The site on this nucleotidyltransferase domain-containing protein, from the DPANN group of archaea, posed a problem of mixed chemistry. It set acidic loops and exposed strand backbone beside a helical stretch of aromatic and basic side chains, so a binder had to cover nonpolar surface while satisfying charges of both signs. All structures and binding outcomes described here were computed rather than measured.

Target sequence: MVQKTAQIKNLELATKFKKKIGKSIDLDRFILFGSRAGSGFRQDSDFDLLIISKDFEKIPWYKRAGRFYLMWDEDYPLEILCYTPEEIERRKGKVGIISEAMQKGVEI

Starting minibinder, 80 residues: NEKKELRRFRVELKNLKHMKRQVEEDDDDDDDKEKILAYLTKIIDEGERVLKSGDMDEIREFKKEYSDSKILDFLENPNQ

Predicted structure:
Amino acid sequence: MVQKTAQIKNLELATKFKKKIGKSIDLDRFILFGSRAGSGFRQDSDFDLLIISKDFEKIPWYKRAGRFYLMWDEDYPLEILCYTPEEIERRKGKVGIISEAMQKGVEI
Amino acid sequence: NEKKELRRFRVELKNLKHMKRQVEEDDDDDDDKEKILAYLTKIIDEGERVLKSGDMDEIREFKKEYSDSKILDFLENPNQ
């Protein structure tokens, strides 16, 4: 019961953030992954987010996330991965954090 | 209230560390990348020193010098 309520809060916070950033970019997909997508998270666990948008196409990978970190106003650590749909397709089938997020994450 | 400020500061430093890691992991040889990496390293090192000091005045001065808007401005235009 208590753990289930905490998982619902994680989804609510991620959904709130999706709506906030969606005002500035066209989102193709938005995925919560890592421990907060499941049940084994701690109060100080990261929110791990995979953001997929074609709007990143002309922005170097390392420059994509900065303003989104600044839009996050929650007192939880955040990790944001920003990719285009094409970049995700090229990474399909490779072992790594993208494959984990796509297989085990919760699409918001 | 000081506990809340410290918690927020720790979160902010952790987020800067995540940004730095993302820059490090990029394979591109972009001139801006080296400048951004050096900048984030400097901020993180100073932030860790300030956090270890436990001095709330130093923490508040750090936040004024490295405000969110100043950090974002550098990340978007590191050649200025």

In the starting model, the binder's first helix ran from the target's acidic E74 and D75, past Y69 and the L78–I80 strand, to W61. The following loop and second helix surrounded target Y62 and K63, while the fourth helix met target R67 and L70. Each mutant of the binder was compared with the parent, the best design up to that point.

Mutant V11H/D26M was predicted to behave as a binder equivalent to the parent. In the first helix, H11 kept valine's contacts with target D75, Y76 and P77 and added hydrogen bonding to D75. In the loop, M26 retained target W61 but left Y62. Binder R8 lost its salt bridge to D75, and binder H18 its hydrogen bond to the target strand, so gains and losses may have cancelled.

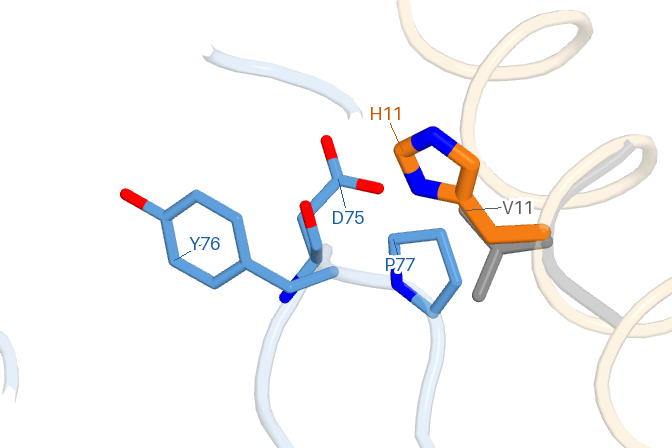
V11H beside target D75, Y76 and P77, with the old side chain gray, the new one orange and target residues blue. Throughout, dashed lines are the polar contacts of just the one model drawn; some don't hold up in repeat predictions, and the text doesn't count them.

According to the structural model, R8Q/R21E decreased binding. These first-helix arginines had both faced acids: R8 paired with target D75 and hydrogen-bonded to the E74 backbone, while R21 paired with target E79. Q8 only grazed D75, and E21 found no lasting partner. Lost charge complementarity was a plausible cause, although this mutant could not separate the two positions.

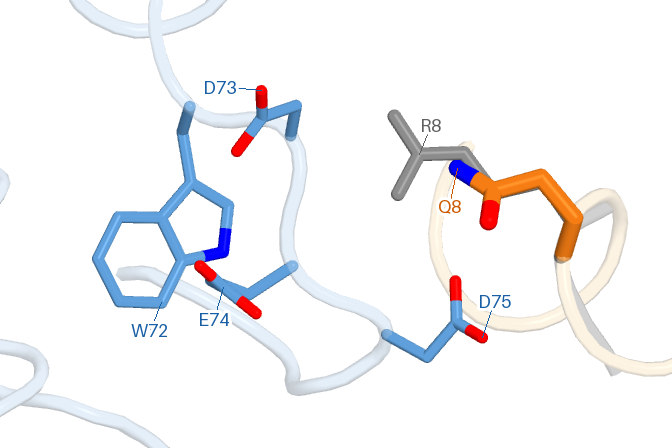
R8Q with target W72, D73, E74 and D75.

Mutant L72Q was classed as affinity-lowering in the prediction. The fourth-helix leucine had rested against target R67 and L70, and with glutamine the complex could not be modelled reliably. A polar amide was probably a poor replacement for hydrocarbon on this patch.

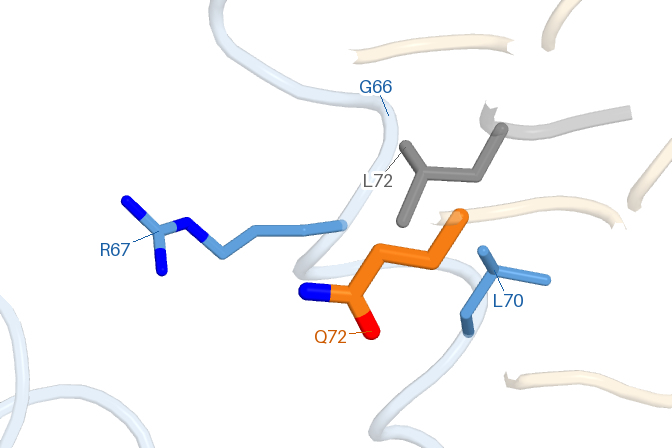
L72Q with target G66, R67 and L70.

Mutant E25M was expected to bind about as well as the parent. E25, at the end of the first helix, had leaned on target W61. Methionine, although more hydrophobic, did not settle against the target, and binder K33 reached W61 instead.

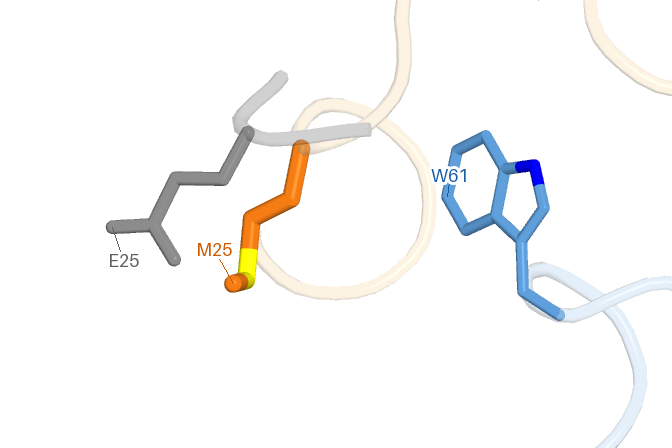
E25M with target W61.

In the model, D26S greatly increased binding, and this mutant became the parent. The loop aspartate had touched target W61 and Y62, whereas serine touched only Y62. Binder K33 gained a backbone-mediated hydrogen bond to that tyrosine, and binder I36 lost contact with it. A small, neutral residue may have let the loop and second helix seat better around the ring. The longer methionine, tested only alongside V11H, had shown no such benefit.

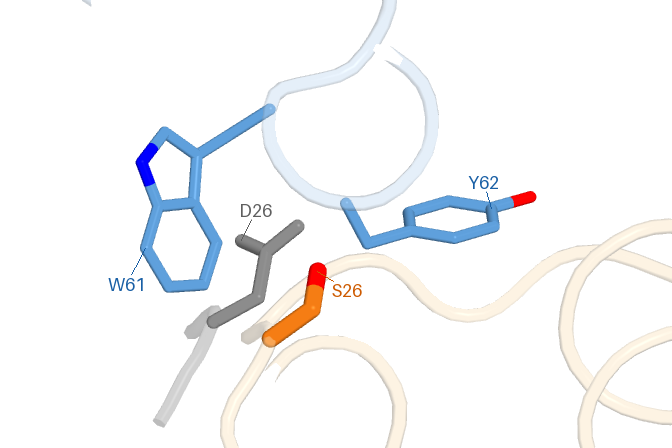
D26S with target W61 and Y62.

Mutant D32E/D68N was predicted to be affinity-enhancing, and it became the parent, with D26S retained. In the second helix, E32 preserved the salt bridge to target K63. In the fourth, where D68 had only brushed target L70, N68 lay against it and hydrogen-bonded to its backbone. An amide can donate a hydrogen bond where a carboxylate cannot, but neither mutation could be credited alone.

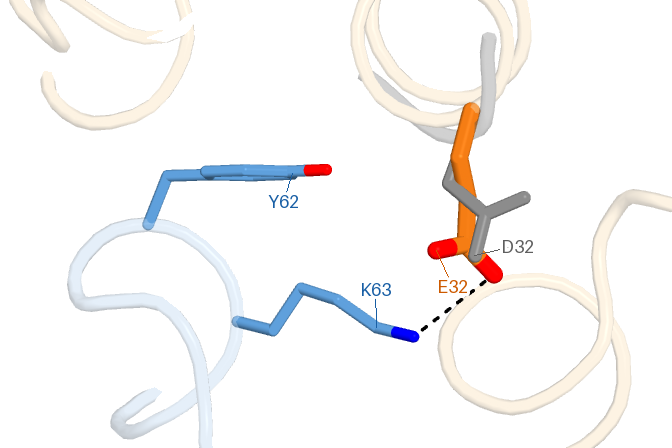
D32E with target Y62 and K63.

Mutant R21E behaved computationally much like its parent, despite giving up the salt bridge to target E79. That pair therefore appeared dispensable, which pointed to R8Q as the likelier source of the earlier decline, although the parent had since changed.

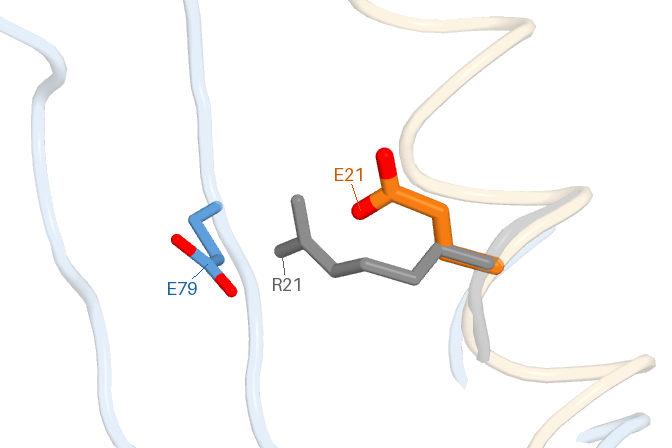
R21E with target E79.

According to the model, D27P left binding essentially unaffected. Neither aspartate nor proline engaged the target consistently, and the loop apparently tolerated a more restricted backbone here.

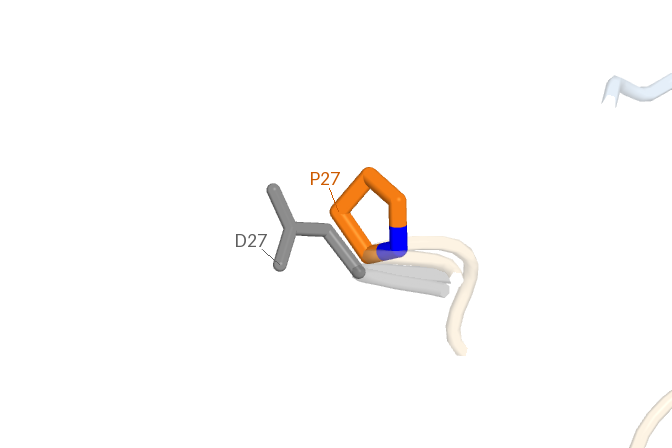
D27P, with no target residue near enough to be drawn.

Mutant K4A/K33R was classed as preserving the predicted affinity. K4, early in the first helix, had only skimmed target D75, so alanine sacrificed little. In the second helix, R33 reproduced lysine's packing and backbone-mediated hydrogen bond with target Y62, consistent with an exchange between long, basic side chains.

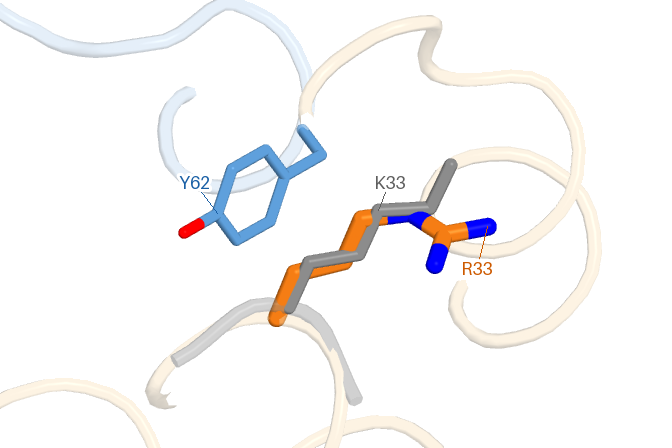
K33R with target Y62.

Mutant K4H was modelled as a binder on a par with the parent. Histidine turned the marginal contact with target D75 into a hydrogen bond, while binder R21 lost its salt bridge to target E79. As with V11H/D26M, extra bonding to D75 came with no net gain.

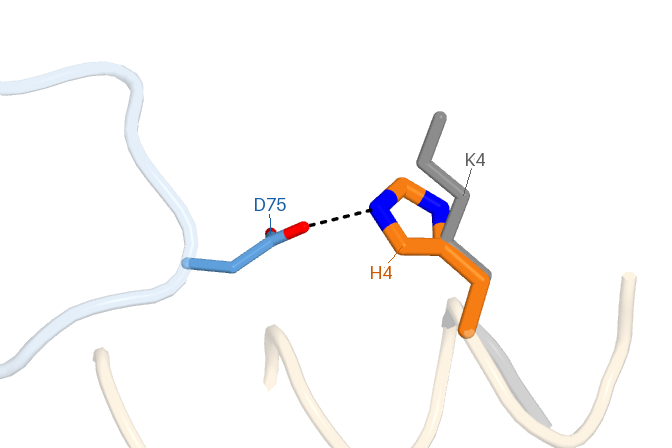
K4H with target D75.

The model indicated that I71L left binding largely unchanged. Both isomers lay against target L70 from the fourth helix, suggesting that the branching of this hydrophobic side chain mattered little.

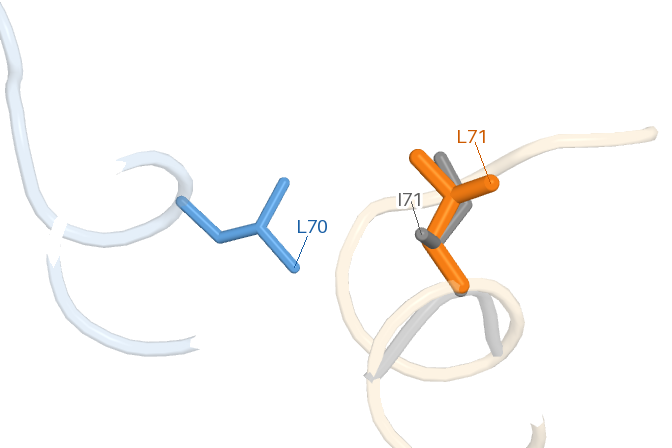
I71L with target L70.

Mutant E12D/D27P was predicted to be affinity-preserving. Neither the first-helix position nor the loop position held the target, before or after. Nearby, binder N15 traded its packing against target Y69 for P77, and binder Q22 gained a hydrogen bond to Y69.

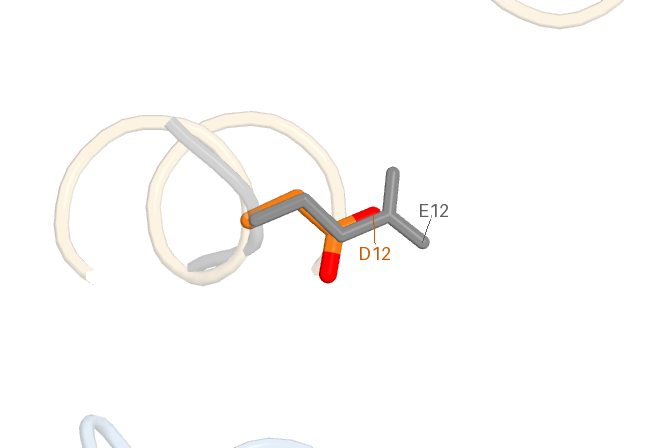
E12D, with no target residue within drawing distance.

Mutant N68S was expected to behave much as the parent did. Serine stayed against target L70 but lacked the hydrogen bond to its backbone. That bond thus seemed unnecessary, and any contribution from D68N may have come from removing the charge.

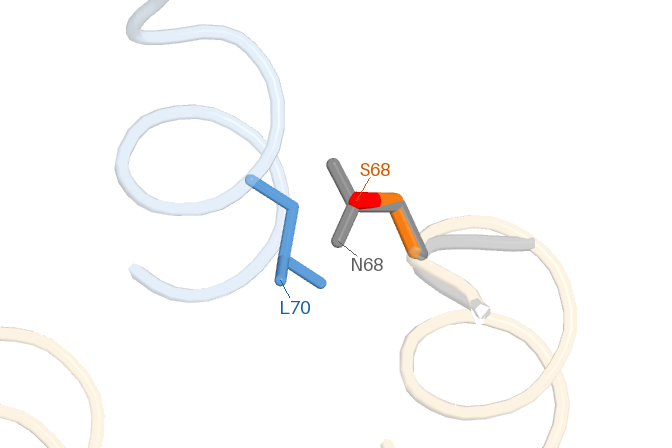
N68S with target L70.

According to the structural model, D28L sharply decreased binding. The loop aspartate had lain against target Y62, and the leucine mutant yielded no trustworthy arrangement of the complex. Leucine might seem a natural partner for an aromatic ring, and the contacts did not explain the loss; aspartate may have helped to shape the loop.

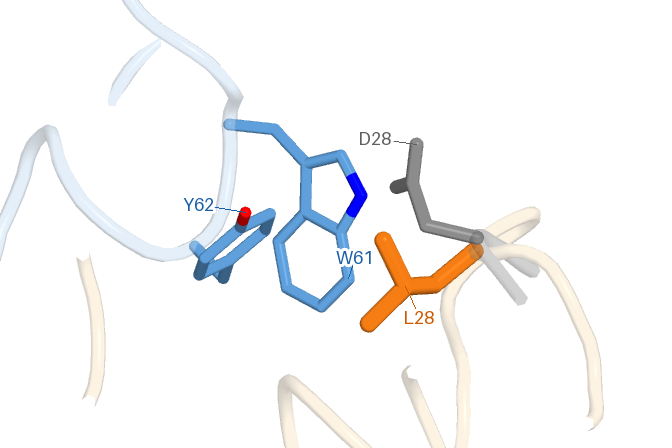
D28L with target W61 and Y62.

Mutant M19W/N68L was classed as lowering the predicted affinity. In the first helix, W19 kept methionine's contacts with target G66 and Y69 and extended to L70. L68 also touched L70, without asparagine's hydrogen bond. Binder N15 and Q22 gained contacts with target L78 and Y69, respectively. Since N68S had tolerated losing the same bond, crowding around L70 was a more plausible cause, though either mutation could have been responsible.

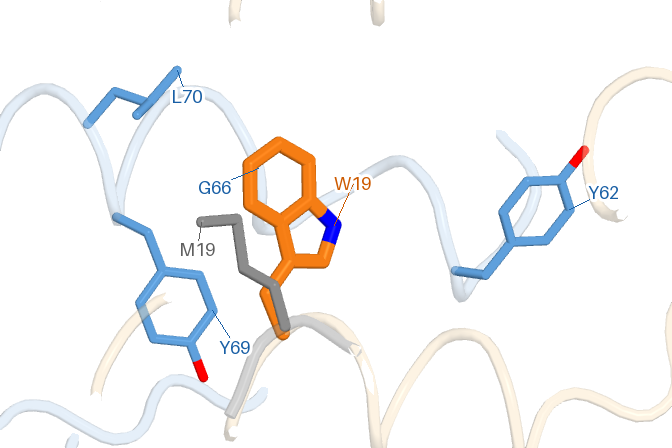
M19W with target Y62, G66, Y69 and L70.

Mutant V23L/I36R was predicted to behave as a severely compromised binder. In the first helix, L23 met target W61 where valine had met Y62. In the second, R36 abandoned isoleucine's contact with target K63, perhaps through charge repulsion. The binder shifted: its E76 paired with K63, but its R8 lost target D73, and its H18 lost target Y69 and the L78 backbone. Added bulk and added charge could not be disentangled.

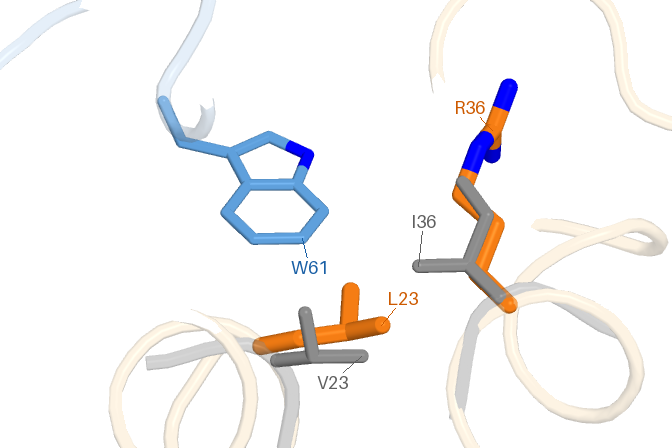
V23L and I36R with target W61, the old binder superimposed on the new pose.

The best design overall was D26S/D32E/D68N, which had a confidently modelled interface and was predicted to bind far better than the starting minibinder.

Final sequence: NEKKELRRFRVELKNLKHMKRQVEESDDDDDEKEKILAYLTKIIDEGERVLKSGDMDEIREFKKEYSNSKILDFLENPNQ

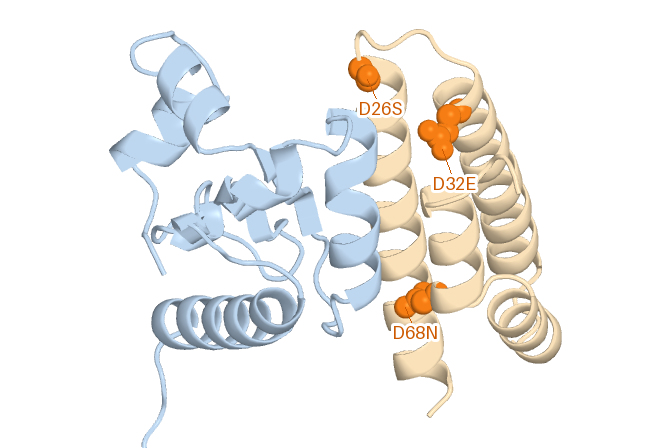
The final complex, with the target pale blue, the binder pale orange and side chains that differ from the start as orange spheres.

Taken together, the predictions favored a first helix that offered arginine at position 8 to target D73 and D75, and polar groups at N15, H18 and Q22 to the backbone of target L78 and I80. Binder K14 paired with target D46, although it was never varied. Around target Y62 and K63, they favored a small serine at binder position 26, aspartate at 28, an acid at 32 and lysine or arginine at 33. Against target L70, they favored leucine at binder position 72, an aliphatic residue at 71 and a compact, neutral polar residue at 68. Binder positions 4, 12, 21, 25 and 27 tolerated the substitutions tried. The models argued against glutamine at 72, leucine at 28 and, on evidence from double mutants only, removing R8 or enlarging M19, V23, I36 and N68. Greater hydrophobicity alone was no reliable route to tighter predicted binding, even on this aromatic surface.